# Designing a minibinder against methylmalonyl-CoA epimerase

The target is methylmalonyl-CoA epimerase (MCEE), an enzyme that interconverts two stereoisomers of methylmalonyl-CoA.

Target sequence: MGEETRLRHVAVAVKSIDTALPLWEALGLRLRHTEGVPSEGVRTAHLAAGGAEVELLEPLADDSPVGRFLAKQGPGLHHVALEVPDLSAALDRCSAAGLEPLGGGARDGTEGTRVAFFHPRDTGGVLLELVEPAPKPV

The site spans helices, strands and loops. It includes nonpolar target residues such as F69, V115, F117 and L127, and charged ones such as E40, R68, R107 and E129. The binder is a helical protein of 87 residues.

Starting design: GESEEVKELLAAIYRIMAKAAFIDDADFKGLASALKDRVQALSEEEFEELMRKVRELIGDFRPEFPPENNGELEEFLERLEEAYESR

This is the structural model for those sequences.
Amino acid sequence: MGEETRLRHVAVAVKSIDTALPLWEALGLRLRHTEGVPSEGVRTAHLAAGGAEVELLEPLADDSPVGRFLAKQGPGLHHVALEVPDLSAALDRCSAAGLEPLGGGARDGTEGTRVAFFHPRDTGGVLLELVEPAPKPV
Amino acid sequence: GESEEVKELLAAIYRIMAKAAFIDDADFKGLASALKDRVQALSEEEFEELMRKVRELIGDFRPEFPPENNGELEEFLERLEEAYESR
């Protein structure tokens, strides 16, 4: 059998990383780093959680996508990312079940990844990201 | 093949469009501003490649937004053109 689908990260929209972080750290999640992502209008904190991460998303502006999410829905779960070994095969299985990704299918992601998103209307309320990692050198 | 910088720009645009479709809110002014310097650094051939691919991407995403957002999708294209023309 090939590799399985696995959890890559869960992303939680927060008003402030500084305010949210103490609970996660008290539960034993280690902060790996924070970074700004100007194209998404967000500052992120990456917390190790076993083989996956919790990402805290703080908006850099109220009119950013995460800022507007907070205004409409309040802080909370923003999206889940799964890693899949073969995105095309995963999307074929989804299509056979009548489920189609946003924007017409898989796209190139950053650094050689392939990505697709599913709208919350199809996932029970959560924006779902699928990531196929870049091929690794042997 | 394809320009690596065009691929990276498209990946950023795609991620933001997916997240905007999530909340039914197609305001891309911030994205165009955030990408301005990278867009201005493209060659004319790279910019033409980017715009062709962004138009395709917008076409694929149009059904994901309410019809009242069609203007904002077209405005994004205009803002990228304006950014490049002002280089």

Every structure and outcome here is computed, and none rests on a binding measurement. Each trial makes one or more swaps in the current lead, the best design so far, and is compared with it. Swaps always refer to binder residues.

## Trial 1

What do A18E, D25E and E64Q do to the starting design?

Result: The variant is a far poorer predicted binder and is set aside. It has no reliable modelled placement, so only the old contacts offer clues. Binder A18, in helix 1, rests against target F117, where a charge may be unwelcome. Loop residue D25 and helix 3 residue E64 of the binder form salt bridges with target R68 and R121, respectively; the first swap lengthens one acid and the second neutralizes the other.

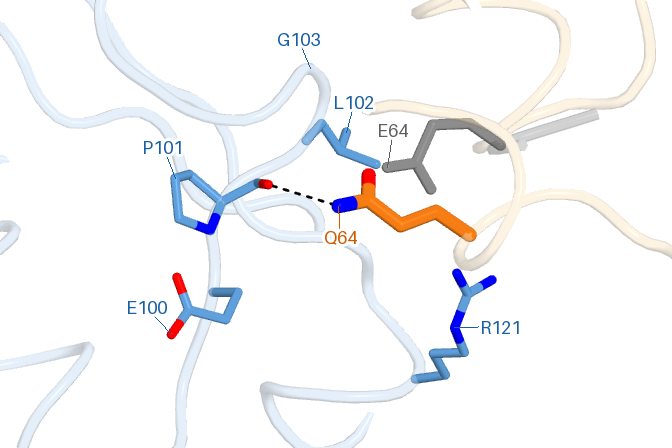
E64Q near target L102, G103 and R121, with the old side chain gray, the new one orange and target residues blue. These views use one predicted model apiece and draw its polar contacts as dashes; the text goes by what most predictions agree on, which may be fewer bonds.

## Trial 2

How do L31M, A34H and R38F, all in helix 2, fare?

Result: They give a better predicted binder, which becomes the current lead. Binder M31 trades leucine's contact with target S39 for P65 and R68, plus a backbone hydrogen bond to D63. Binder H34 reaches target S39, G41 and S64, where alanine only grazed the surface. Binder F38 lies against target P38 and S39, whereas arginine had no lasting contact. The broader coverage probably helps, though no single swap can take the credit.

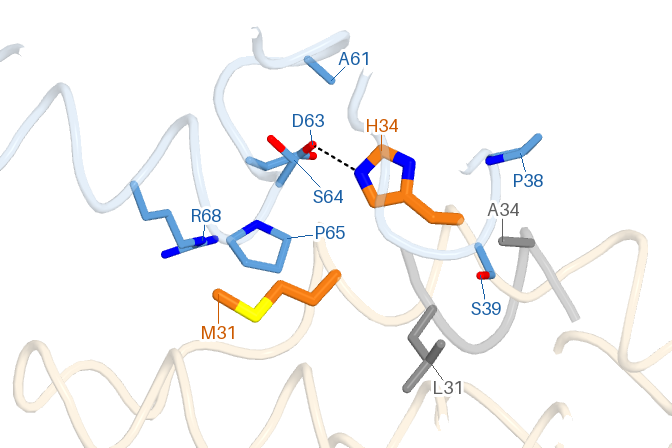
A34H and L31M beside target S39, D63, S64, P65 and R68.

## Trial 3

What happens with Y14M and I23Y in helix 1?

Result: This is a much poorer predicted binder, with no dependable binding arrangement. In the current lead, binder Y14 lies against target R107, V115 and F117, while binder I23 meets target R68, F69 and K72. Methionine gives up a flat ring at the first spot, and tyrosine may crowd the second.

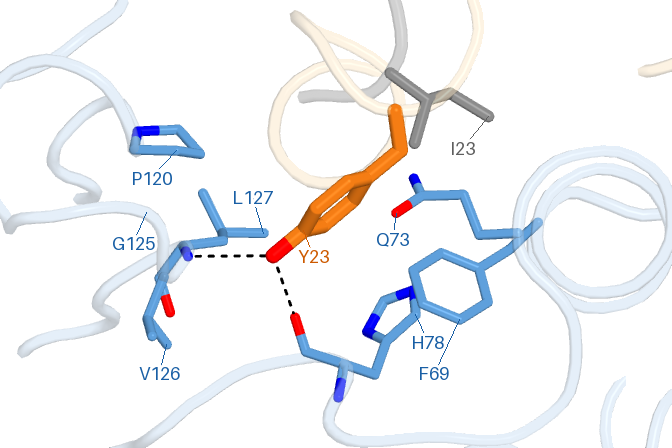
I23Y near target F69, H78, P120 and L127.

## Trial 4

How does helix 1 respond to E8V, Y14R and R15E?

Result: A far poorer predicted binder emerges, and its position on the target is uncertain. Binder E8 only brushes target T110 and E111. The other swaps suggest charge repulsion: Y14R puts a positive group near target R107, and R15E replaces salt bridges to target E40 and E129 with an acid facing acids.

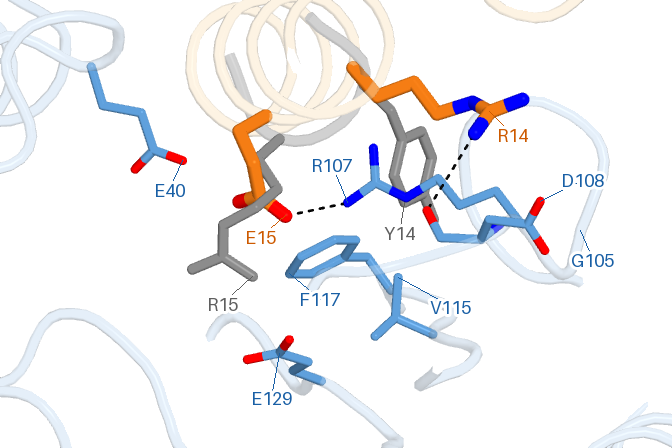
Y14R and R15E among target E40, R107, F117 and E129.

## Trial 5

What follows from F22A, Q40K and R79W?

Result: The design becomes a much poorer predicted binder and cannot be placed with confidence. Binder Q40 in helix 2 and R79 in helix 4 have no persistent target contacts. Binder F22 in helix 1, however, nestles among target F69, H78, P120 and L127, so shrinking it to alanine is the likeliest cause.

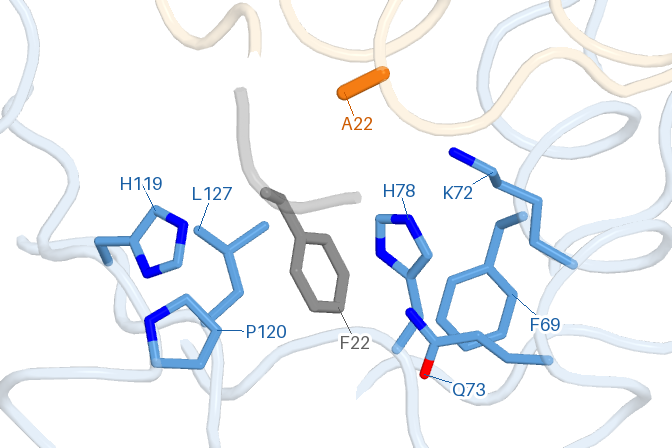
F22A, laid onto the earlier design's pose, among target F69, H78, P120 and L127.

## Trial 6

What is the effect of A18Q with E64Q?

Result: The pair makes a far poorer predicted binder, again without a trustworthy pose. Glutamine at binder position 18 is uncharged but still long and polar for a spot against target F117. E64Q also removes the charge that pairs with target R121. Since it appears in trial 1 too, neither trial separates the two explanations.

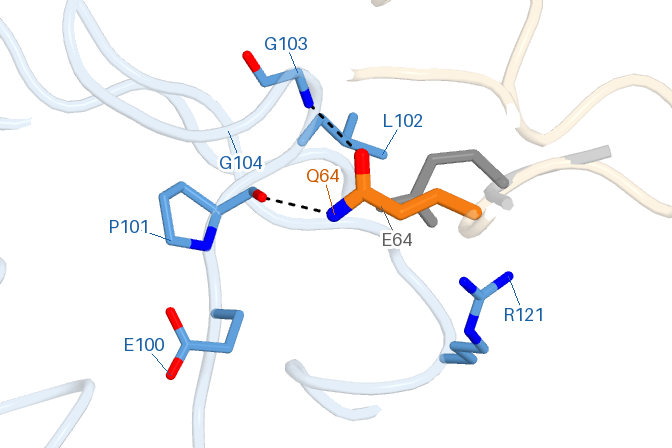
E64Q beside target L102, G103 and R121.

## Trial 7

Where do Y14F, R15W and F38M take the design?

Result: They yield a poorer predicted binder, so the current lead stays. Binder F14 keeps tyrosine's neighbors but loses its hydrogen bond to the target F117 backbone. Binder W15 touches target H79 and F117 and hydrogen-bonds to E40, but cannot make arginine's salt bridges with E40 and E129. Binder M38 retains target S39 and loses P38. The missing charge pairs are a plausible cost.

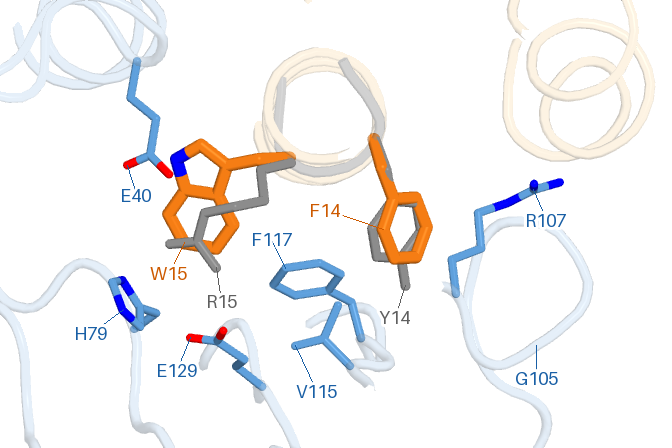
Y14F and R15W near target E40, H79, R107, F117 and E129.

## Trial 8

What comes of A18L, F38W and L57F?

Result: The outcome is a much poorer predicted binder with no credible placement. All three swaps enlarge a side chain already touching the target: binder A18 at target F117, binder F38 at target P38 and S39, and binder L57, in helix 3, at target R107. Crowding is possible at any of them.

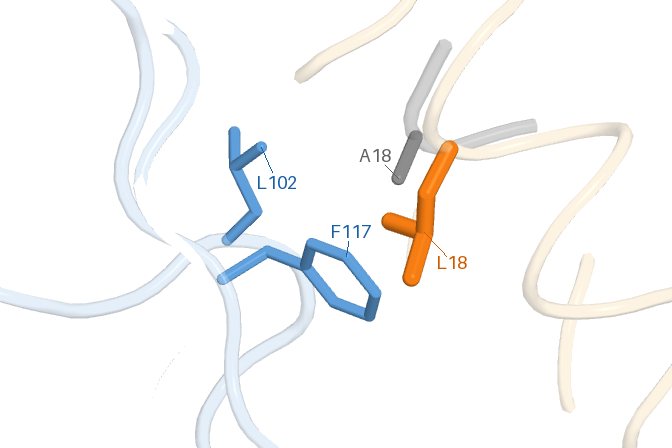
A18L beside target L102 and F117.

## Trial 9

How do I23G, F38E and K53E change things?

Result: This variant is a poorer predicted binder. Binder G23 loses isoleucine's hold on target R68, F69 and K72, and glycine also tends to destabilize helices. Binder E38 no longer engages target P38 and S39. Binder position 53, in helix 3, has no stable contact with either side chain, so the lost packing seems the likelier explanation.

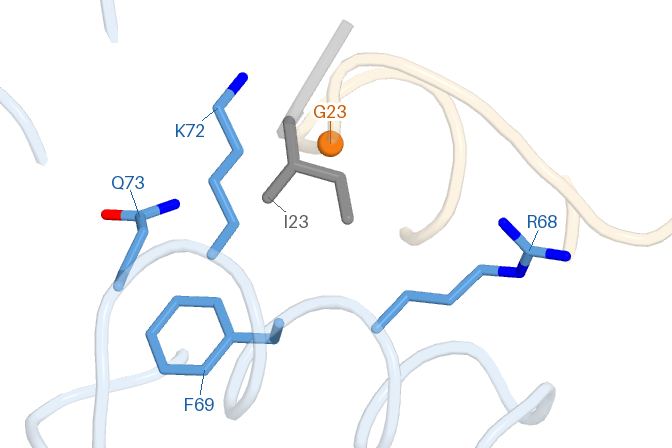
I23G near target R68, F69 and K72.

## Trial 10

What do D27F, H34V and F38L bring?

Result: Together they make a far poorer predicted binder, whose pose is unresolved. D27F removes a binder loop's salt bridge to target R68. H34V puts a nonpolar branch by target S39, G41 and S64, and F38L takes away the ring against target P38. Any of these could contribute.

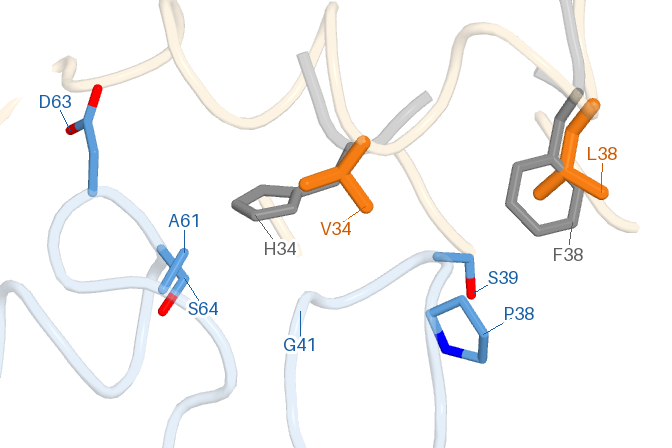
H34V and F38L near target P38, S39, G41 and S64.

## Trial 11

How do H34D and L57Y perform?

Result: The design is a poorer predicted binder than the current lead. Binder Y57 meets target R107 just as leucine does. Binder D34 only skims the surface that histidine touched, and its charge may sit badly near target E40. Binder M31 also loses its links to target D63 and R68.

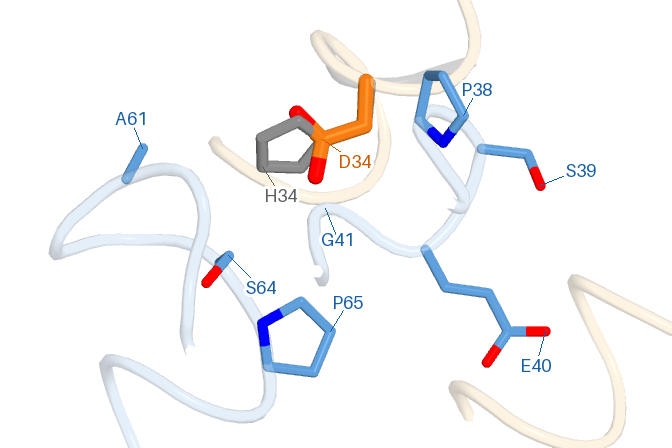
H34D beside target S39, E40, G41 and S64.

## Trial 12

What happens when A12R is combined with H34N?

Result: A better predicted binder results and takes over as the current lead. In helix 1, binder A12 hardly reaches target S39, but R12 stretches along target V37, S39 and T110 and forms a salt bridge with E40. Binder N34 makes lighter contact than histidine. Arginine therefore looks like the main contributor, although it is not tried alone.

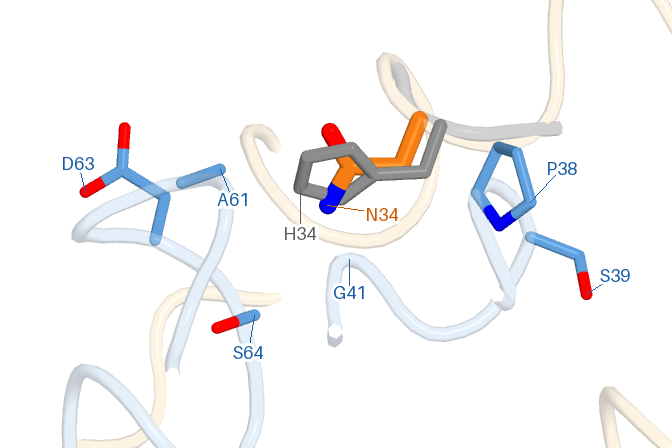
H34N near target P38, S39, G41, D63 and S64.

## Trial 13

What does F22L do on its own?

Result: It gives a poorer predicted binder and is dropped. Leucine still touches target F69, P120 and L127, and meets H78 in place of H119. Elsewhere, binder I16, A21 and M31 lose contact with target P65, L102 and S64, respectively. The larger, flat ring probably fills this hollow better and helps seat the binder.

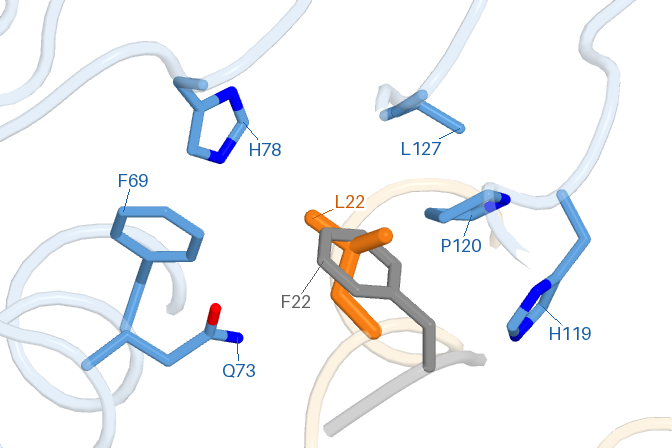
F22L among target F69, H78, H119, P120 and L127.

## Trial 14

What does A18V do on its own?

Result: Valine makes a better predicted binder, and this becomes the current lead. It keeps alanine's contact with target F117 and adds L127. Binder D27 gains a salt bridge with target R68, while binder Y14 loses its hydrogen bond to the target F117 backbone. A compact nonpolar group seems to fit here; glutamate, glutamine and leucine may be too long, though each came with other swaps.

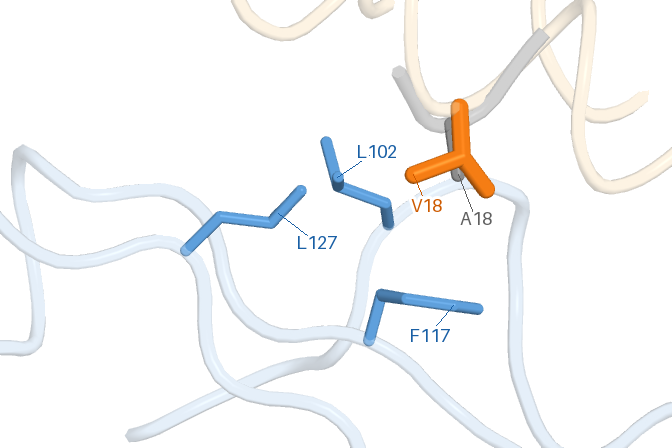
A18V beside target L102, F117 and L127.

## Trial 15

How does D60G in helix 3 fare?

Result: The swap leaves a poorer predicted binder. Binder D60 touches target G103 and forms a salt bridge with R107, whereas glycine only grazes target G103 and G104. Binder E64 also loses its hydrogen bond to the target G103 backbone. The aspartate likely anchors this helix, and glycine's flexibility may add to the cost.

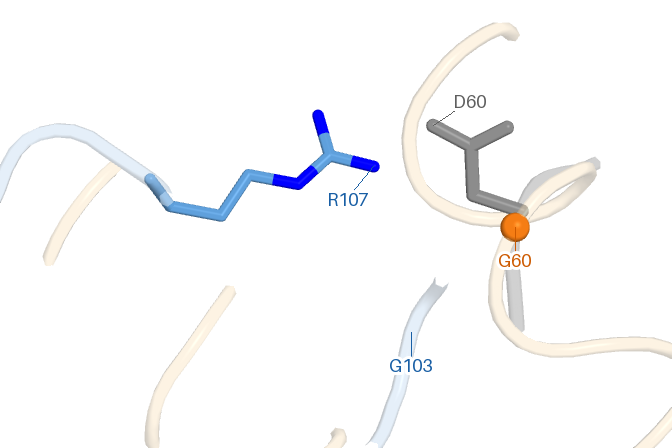
D60G near target G103 and R107.

## Trial 16

What is the effect of E44D in helix 3 and R79W in helix 4?

Result: This too is a poorer predicted binder. Neither position holds a target contact before or after, so direct contacts do not explain it. Binder R12 loses touch with target V37, and binder G30 with target D63, which may reflect an indirect shift.

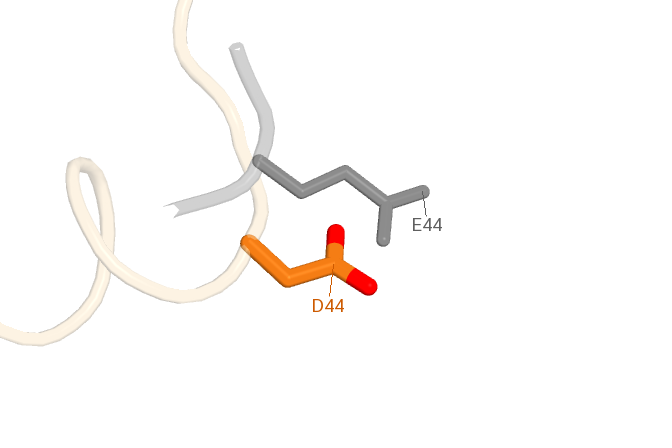
E44D, with no target residue close enough to be drawn.

## Trial 17

What do N34Q and F38Y do in helix 2?

Result: They produce a poorer predicted binder, and the current lead stands. Binder Q34 gains a hydrogen bond to the target G41 backbone, and binder Y38 keeps phenylalanine's contacts with target P38 and S39. However, binder G30 and M31 lose their links to target D63 and S64, which may outweigh the new bond.

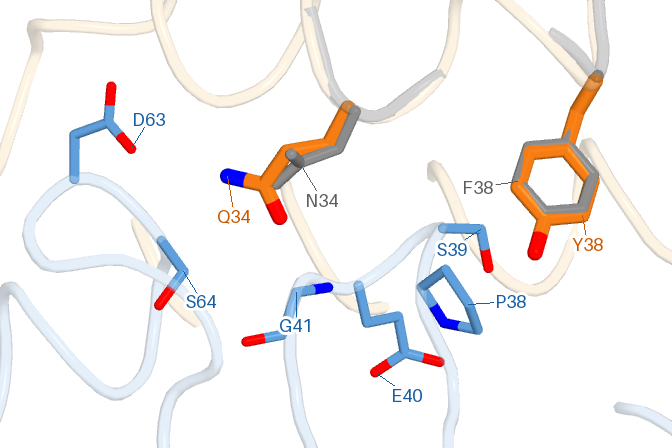
N34Q and F38Y near target P38, S39, G41, D63 and S64.

## The overall best design

The design from trial 14 is a far better predicted binder than the start, and its modelled interface is confident. It carries A12R, A18V, L31M, A34N and R38F.

Final design: GESEEVKELLARIYRIMVKAAFIDDADFKGMASNLKDFVQALSEEEFEELMRKVRELIGDFRPEFPPENNGELEEFLERLEEAYESR

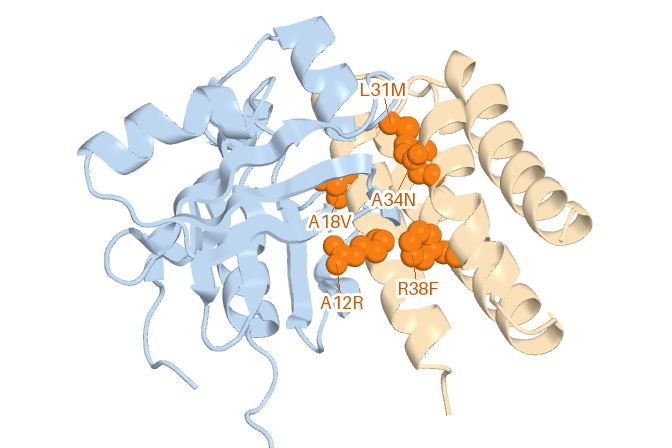
The final complex, with the target pale blue, the binder pale orange and side chains that differ from the start as orange spheres.

## What this target wants from a binder

The predictions favor a nonpolar face on binder helix 1: compact V18 against target F117 and L127, aromatic F22 among target F69, H78 and P120, a ring at position 14 by target V115, and I23 by target F69. Single swaps support the first two most directly.

Around this face, they favor complementary charges. Binder R12, R15 and K19 pair with target E40, and R15 also with target E129. Binder D25 and D27 pair with target R68, binder D60 with target R107, and binder E64 with target R121. Of these, only D60 is tested alone.

In helix 2, the favored combination is binder M31 against target P65 and R68, neutral N34 touching lightly, and F38 against target P38 and S39.

The predictions argue against shrinking binder F22 or replacing D60 with glycine. Less certainly, they disfavor long side chains at binder position 18, glycine or tyrosine at 23, and removing or reversing paired charges. A new hydrogen bond does not ensure a better predicted binder, and swaps away from the interface can still carry a cost.